Interviewer: What is the target?

Designer: A cyclophilin-like domain-containing protein from Skermanella aerolata, possibly just one domain of it. The site is a patch of loops and neighbouring strands, mixing aromatic and charged side chains.

Interviewer: The target sequence is: MLAKGWQLTADLEDGAASRDFAALLPLELTLRDYHGTEKVADLPVRLSTEGAPDGTDPAIGDIAYYAPWGNIAIYYRDFGYSSGLVRLGRIEGGVSGLAGKDPVVVRIETIVTEAD

The starting antibody Fv is: VH: EVQLQESGPSLVKPSQTLSLTCSVTGDSVTSNWWSWIRKFPGNKLEYMGYIWNKGSTYYHPSLKSRISITRDTSKNQYYLQLNSVTTEDTATYYCASGMGLVWGAGTTVTVSS VL: DIVLTQSPATLSVTPGDSVSLSCRASQSVYARLHWYQQKSHESPRLLIKYASELQSGIPSRFSGSGSGTDFTLSINSVETEDFGMYFCQQGKDEPYTFGGGTKLEIK

Predicted structure:
């Protein structure tokens, strides 16, 4: 995931929603601040939530899909348990660059794995 | 595109069970969040409940004793069942994707003798 | 339950006027406040989610503002197709609740 002036790496989980999300990459999204805890953006299609738990308690750095509105959410503060929230993956390192009210334009893409 | 359409009776007698069907096209009811919402005479909206994911449900506390939301994945439909209706259940019933992203056309149900 | 109070109940205007519709929550809903339009004989249509996010296909004359307990839907230069009912909805706490609506009608 690339943003103005910095780059973040995330690991995706291996559920149906995460596979559908990965199939959409690369994406360019405008992340908007909601509630002062997360950045959100709509996805072009809804993800399959088959097999996911009823909800999750997001942690700082989590990337999640919110089924009631069909958006992704990236958390930079703790929020609490949410029904309909499906964890997609987790950003490695800090997410402090996402804090603040200003929208952030990001490009999300898969990382090409180097052969050893 | 997601489309939703309600079907069922327009008239139900008091004490009977109201049963409605929502037919969904453009998405699968096995995934995501699917709602039932009703609008009473006088323009009062009530969020009745939802079904999502593995068939997990939520019901409005005032309806919990008599409401059931289920689905049939082979028909791509989900259902509302409301038991022991009274004239106070007269309303237009809507199915909706998510919490209100896309709404069905609505079906008006009158509870009367 | 979180109570949403919409005002005014009815707003009579001439096309071309600019209007503001109020939604007030009994406790903070943060930015989890959504706006719908429902015209006669139609289903509700989502206009704005998360207080200020205008939905695709909705004219730019619509805008939303507010957070916490006080929210406003604004329509700049009302057009004849805008007449109908407007509802707010909170999505913070179950049961999710709606306001009583504001009727926008021609003067």
């Amino acid at each position: 995931m690339l943003a103005k002036g910095w780059q973040l790496t995330a690991d995706l989980e291996d559920g149906a929603a995460s596979r559908d999300f990965a199939a959409l990459l690369p994406l360019e999204l405008t992340l908007r601040d909601y509630h002062g805890t997360e950045k959100v953006a709509d996805l072009p299609v809804r993800l399959s939530t088959e097999g996911a738990p009823d909800g999750t308690d997001p942690a700082i750095g989590d990337i999640a899909y919110y089924a009631p509105w069909g958006n992704i959410a990236i958390y930079y503060r703790d929020f609490g348990y949410s029904s309909g929230l499906v964890r997609l993956g987790r950003i490695e390192g800090g997410v402090s660059g996402l804090a603040g009210k200003d929208p952030v334009v990001v490009r999300i893409e898969t990382i090409v794995t180097e052969a050893d | 595109e997601v489309q939703l359409q309600e079907s069922g009776p327009s008239l139900v007698k008091p004490s009977q069970t109201l049963s409605l069907t929502c037919s969904v096209t453009g998405d699968s009811v096995t995934s995501n969040w699917w709602s039932w919402i009703r609008k009473f005479p006088g323009n009062k909206l009530e969020y009745m409940g939802y079904i999502w994911n593995k068939g997990s449900t939520y019901y409005h506390p005032s309806l919990k004793s008599r409401i059931s939301i289920t689905r049939d994945t082979s028909k791509n439909q989900y259902y509302l069942q409301l038991n022991s209706v009274t004239t106070e259940d007269t309303a237009t019933y809507y199915c909706a994707s998510g919490m209100g992203l896309v709404w069905g056309a609505g079906t008006t149900v009158t509870v009367s003798s | 339950d979180i109570v949403l109070t919409q005002s005014p109940a009815t707003l009579s205007v001439t096309p071309g006027d600019s209007v503001s519709l109020s939604c007030r929550a009994s406790q903070s809903v943060y930015a989890r406040l959504h706006w719908y339009q429902q015209k006669s004989h139609e289903s509700p249509r989502l206009l704005i989610k998360y207080a200020s996010e205008l939905q695709s296909g909705i004219p730019s004359r619509f805008s939303g503002s507010g957070s916490g307990t006080d929210f406003t839907l604004s329509i700049n230069s009302v057009e004849t197709e805008d007449f109908g009912m407007y509802f707010c909805q909170q999505g913070k706490d179950e049961p999710y609740t709606f306001g009583g609506g504001t009727k926008l009608e021609i003067k």

How do they meet?

Designer: Numbering is sequential along each chain. VH covers the target's Arg46, Thr49 and Asp54, VL faces its Tyr34, Asp42 and Phe79, and both touch its Trp69. Every structure and outcome here comes from computation, not experiment.

Interviewer: What does VL Y50R do?

Designer: The modelled interaction gets weaker. This CDR-L2 tyrosine lies against the target's Tyr34 and Trp69, and with arginine the complex cannot be placed reliably. This parent may depend on that aromatic contact.

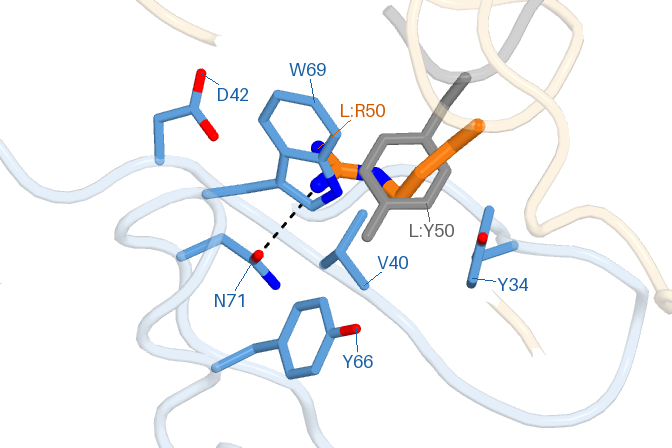
VL Y50R near target Tyr34, Asp42 and Trp69, with the old side chain gray, the new one orange and target residues blue. Here and below, any dashes link polar atoms that lie close in one sampled model; a bond that most other predictions lack is treated as absent in the text.

Interviewer: And VL R32D?

Designer: It is predicted to be damaging. The CDR-L1 arginine forms a salt bridge with the target's Glu38 and touches Phe79. The variant's pose is uncertain, but aspartate would plausibly turn attraction into repulsion.

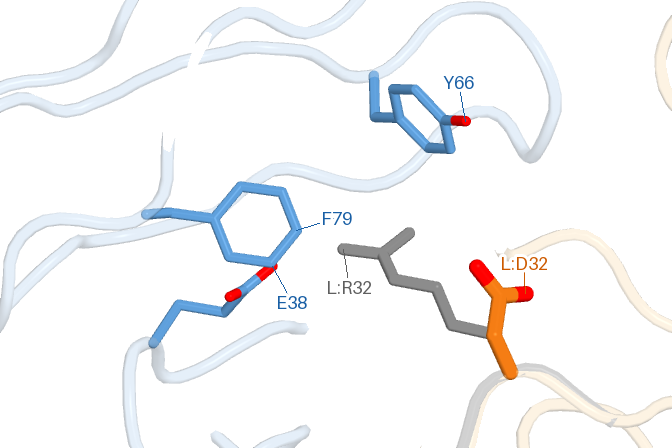
VL R32D overlaid on the parent's pose, near target Glu38, Tyr66 and Phe79.

Interviewer: What about VL E53F?

Designer: The modelled interaction weakens. This CDR-L2 glutamate hydrogen-bonds to the target's Tyr34 but sits near the like-charged Asp42. Phenylalanine removes both features and yields no trustworthy pose, so the bond may outweigh the repulsion.

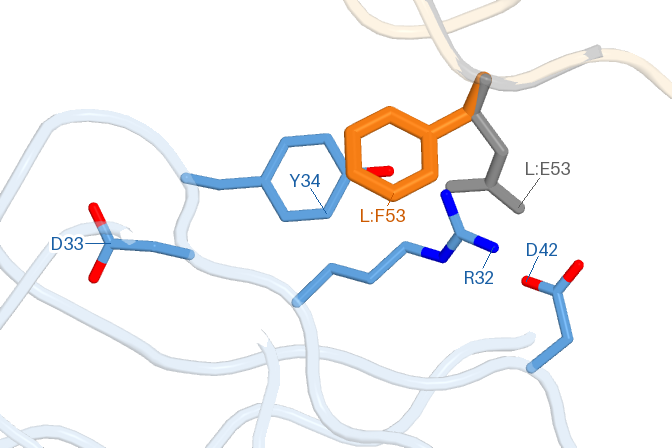
VL E53F overlaid on the parent's pose, near target Tyr34 and Asp42.

Interviewer: How does VH D27N with N32L fare?

Designer: The pair is predicted to be damaging. In CDR-H1, Asp27 forms a salt bridge with the target's Arg46, while Asn32 hydrogen-bonds to its Tyr65 and the Leu47 backbone. The changes remove a charge and a polar amide, but with the pose unresolved, neither can be singled out.

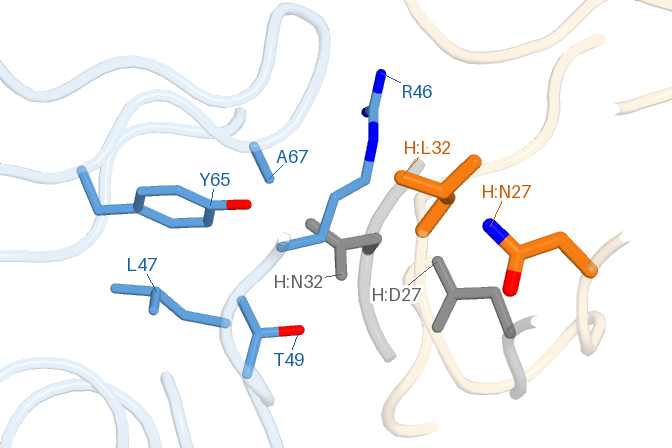
VH D27N and N32L near target Arg46, Leu47 and Tyr65.

Interviewer: And VH N32D with W52F?

Designer: The modelled interaction gets weaker, with no dependable pose. Trp52 in CDR-H2 spans the target's Thr49, Ala67, Gly84 and Val86 and hydrogen-bonds to the Asp54 backbone. Phenylalanine is smaller and, like aspartate at 32, lacks a side-chain hydrogen-bond donor. Either change could be responsible.

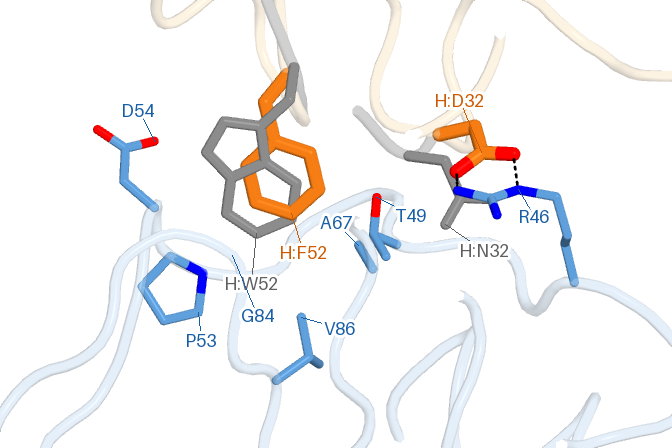
VH N32D and W52F near target Arg46, Thr49, Asp54 and Val86.

Interviewer: What happens with VL Y50N?

Designer: It is predicted to be damaging, and the placement is doubtful. Asparagine is probably too short to replace the ring's contact with the target's Tyr34 and Trp69.

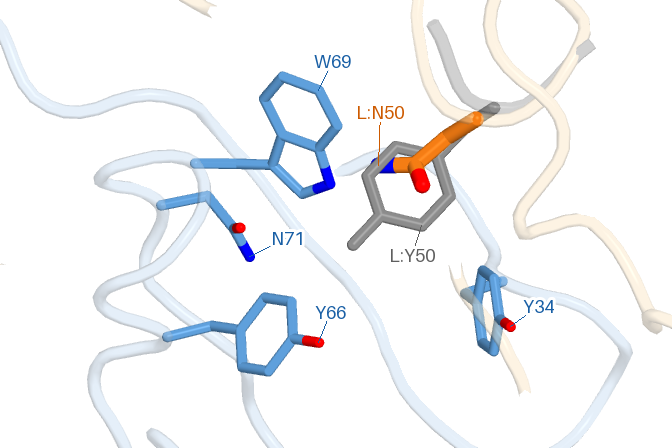
VL Y50N near target Tyr34, Trp69 and Asn71.

Interviewer: And VL E94A?

Designer: The modelled interaction gets weaker and the pose becomes uncertain. This CDR-L3 glutamate has no consistent target contact in the parent, so contacts don't explain it.

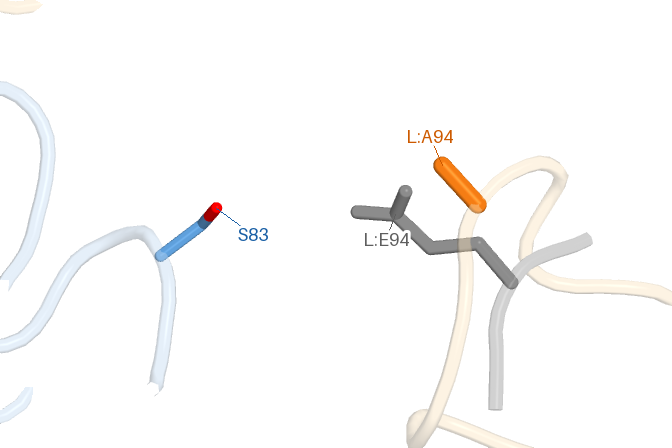
VL E94A near target Ser83.

Interviewer: What about VH S97Y with VL K49R?

Designer: They are predicted to be tolerated, with little net change, so the parent stays. Framework Arg49 keeps lysine's salt bridge to the target's Asp42 and its contacts with Trp69. Tyr97 in CDR-H3 rests against the target's Arg46, which serine only grazes, but VH Asp27 and Asn32 lose their hold on that arginine. Gains and losses may cancel.

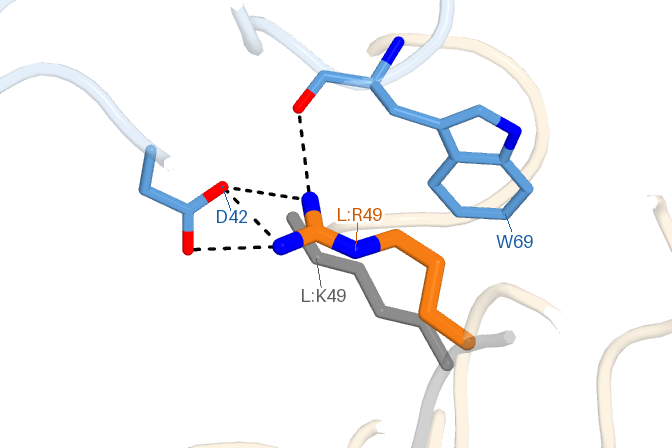
VL K49R near target Asp42 and Trp69.

Interviewer: How about VL Y30K?

Designer: It is predicted to be damaging. The CDR-L1 ring leans on the target's His35. Flexible, charged lysine may be a poor substitute, though its position is unclear.

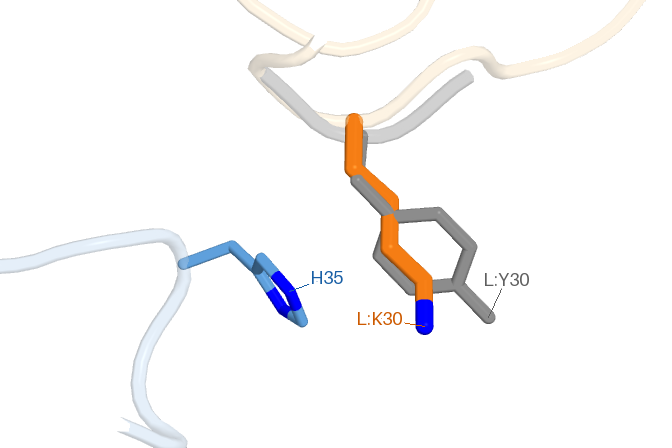
VL Y30K near target His35.

Interviewer: And VL E53T?

Designer: The modelled interaction weakens, without a settled pose. Threonine can hydrogen-bond but may not reach the target's Tyr34. As with phenylalanine, removing the charge near Asp42 brings no benefit.

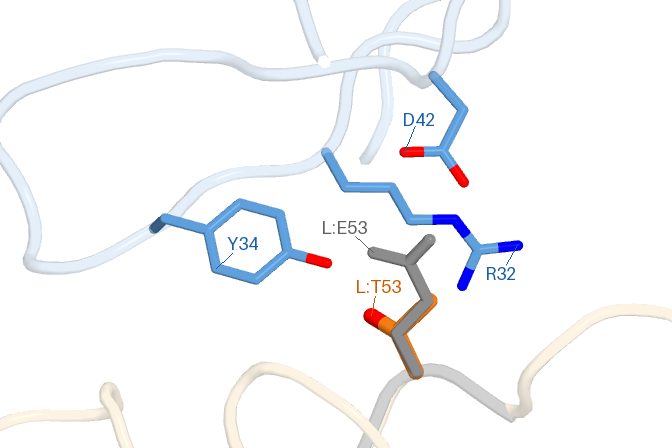
VL E53T overlaid on the parent's pose, near target Tyr34 and Asp42.

Interviewer: What does VH N32F do?

Designer: It is predicted to be damaging. The pose is unreliable, but a bulky ring cannot make asparagine's side-chain hydrogen bonds and may crowd the space by the target's Arg46 and Tyr65.

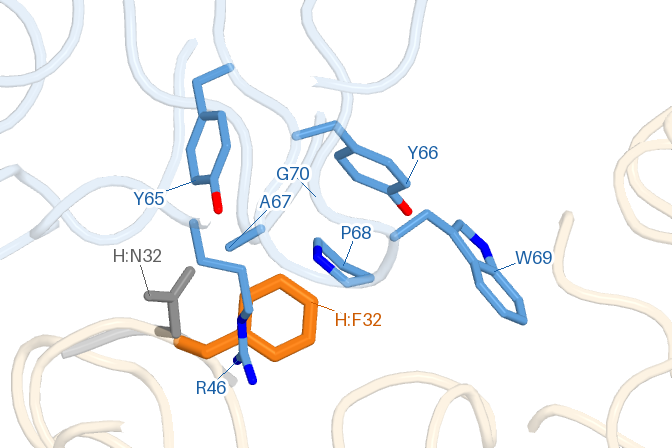
VH N32F overlaid on the parent's pose, near target Arg46 and Tyr65.

Interviewer: And VL D93Y?

Designer: The modelled interaction gets much stronger, and this candidate becomes the parent. Neither residue at this CDR-L3 position touches the target consistently. Elsewhere, VL Tyr30 gains the target's Thr37 and Phe79, and VL Arg32 gains Tyr66, while VH Asn32 loses its hydrogen bonds. The effect looks indirect, perhaps a reseating of the loops.

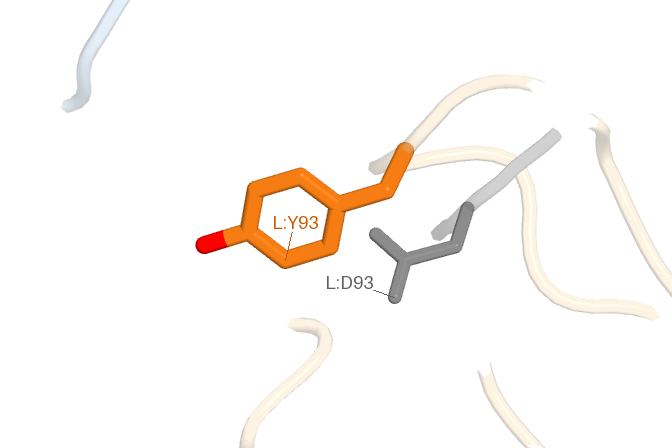
VL D93Y, with no target residue close enough to draw.

Interviewer: What about VH G100S?

Designer: The modelled interaction gets weaker. Both residues only brush the target's Trp69 from CDR-H3. VL Glu53 gains a salt bridge to the target's Arg32, but VL Tyr50 loses some contact with its Asn71. The loop may need glycine's flexibility.

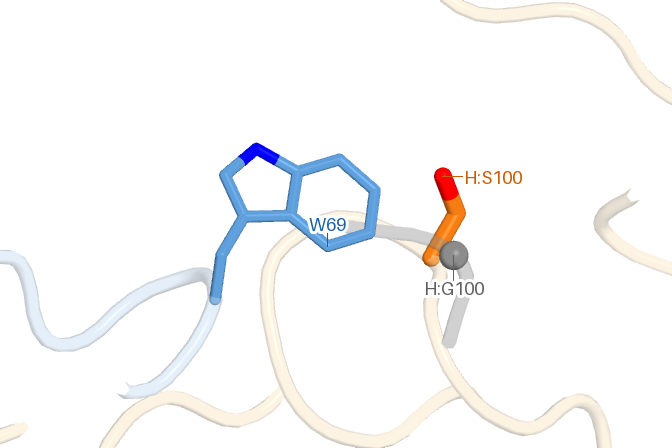
VH G100S near target Trp69.

Interviewer: How does VH L101S with VL Y50R fare?

Designer: The pair is predicted to be advantageous, and both are carried forward. Arg50 gives up tyrosine's contact with the target's Trp69, keeps Tyr34 and a hydrogen bond to Asn71, and adds Val40 and a salt bridge to Asp42. Ser101 in CDR-H3 only skims Trp69, where leucine rests firmly. Y50R alone weakens the starting design's modelled interaction, so context seems to matter, whether through Ser101, VL Tyr93 or both.

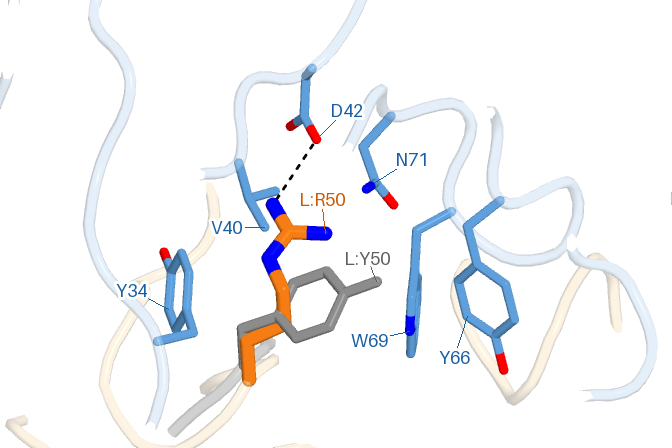
VL Y50R near target Tyr34, Val40, Asp42 and Asn71.

Interviewer: And VL R32P with K49S?

Designer: The modelled interaction gets far weaker, with no credible pose. In this parent, VL Arg32 hydrogen-bonds to the target's Tyr66 and Ser82 and touches Phe79, while VL Lys49 pairs with Asp42 and touches Trp69. Both long, positive side chains go, and proline may distort CDR-L1. Their shares cannot be separated.

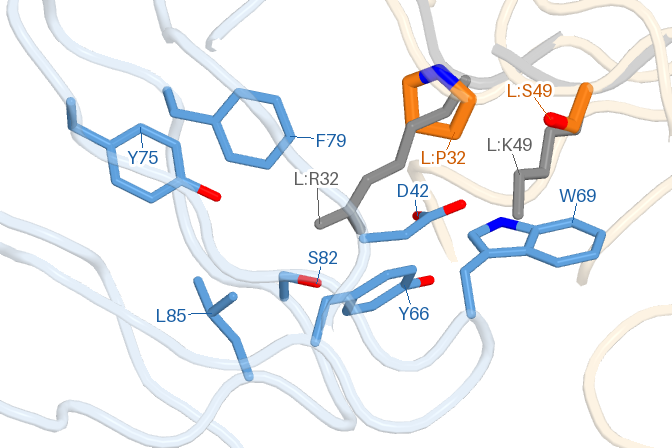
VL R32P and K49S overlaid on the parent's pose, near target Asp42, Tyr66, Trp69 and Phe79.

Interviewer: What happens with VL S28G?

Designer: It is predicted to be damaging. Serine's faint contact with the target's His35 disappears. That seems a small loss, so glycine may also loosen CDR-L1.

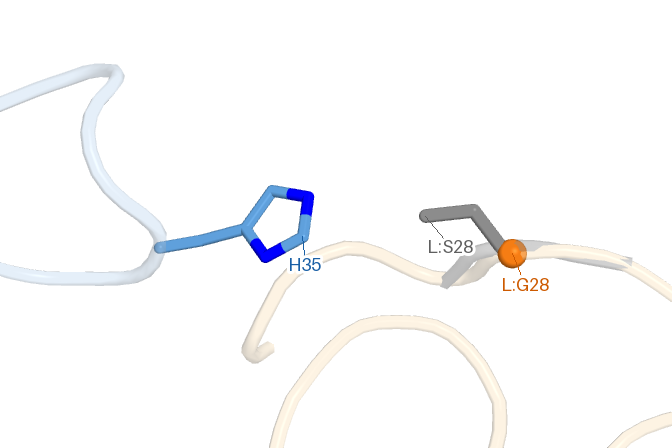
VL S28G near target His35.

Interviewer: And VH N53E?

Designer: The modelled interaction gets stronger, and the change is kept. This CDR-H2 glutamate retains hydrogen bonds to the target's Thr49 but gives up the one to the Ala52 backbone. VH Lys54 now bonds to that backbone and touches Thr49, while VH Trp33 trades the target's Ser83 for Ala67. The benefit may come from these neighbours settling.

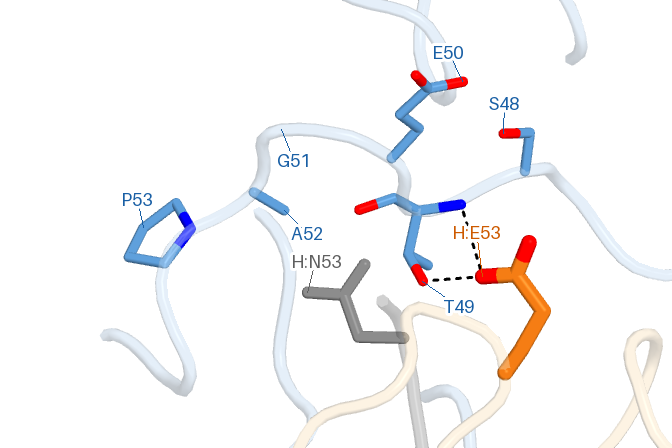
VH N53E near target Thr49, Ala52 and Pro53.

Interviewer: Which design comes out best?

Designer: The one carrying VH N53E and L101S with VL Y50R and D93Y. Its predicted interaction is far stronger than the start's, and its pose is confident.

Its sequence is: VH: EVQLQESGPSLVKPSQTLSLTCSVTGDSVTSNWWSWIRKFPGNKLEYMGYIWEKGSTYYHPSLKSRISITRDTSKNQYYLQLNSVTTEDTATYYCASGMGSVWGAGTTVTVSS VL: DIVLTQSPATLSVTPGDSVSLSCRASQSVYARLHWYQQKSHESPRLLIKRASELQSGIPSRFSGSGSGTDFTLSINSVETEDFGMYFCQQGKYEPYTFGGGTKLEIK

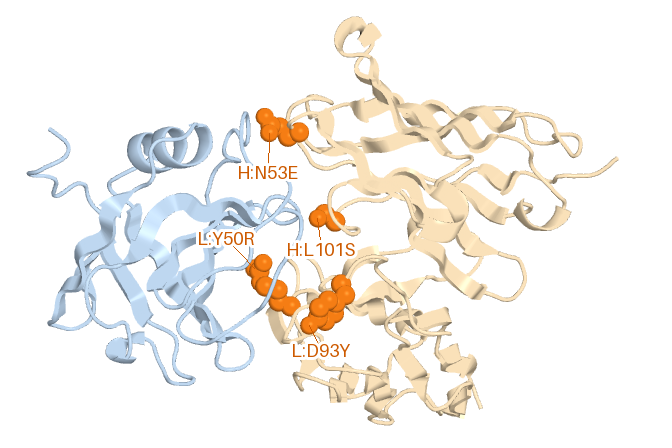
The final complex, with the target pale blue, the binder pale orange and side chains that differ from the start as orange spheres.

Interviewer: What does this target want from a binder?

Designer: The predictions favor aromatic cover with well-placed polar partners. In VH, Trp33 and Trp52 cover the target's Ala67 and Gly84, and Met99 lies against Pro68 and Trp69. Acidic Asp27 meets the target's Arg46, with small, polar Asn32 alongside, and Glu53 bonds to Thr49.

In VL, they favor a ring at 30 against the target's His35 and Phe79, arginine at 32 by Tyr66, and glutamate at 53 for Tyr34. The target's Asp42 suits a positive side chain at VL 49, and at VL 50 in the context of VL Tyr93 and VH Ser101.

They disfavor an acid at VL 32, a large ring at VH 32, a short side chain at VL 50, and replacing VL Ser28, VL Glu94 or VH Gly100 just because they make little contact in the parent.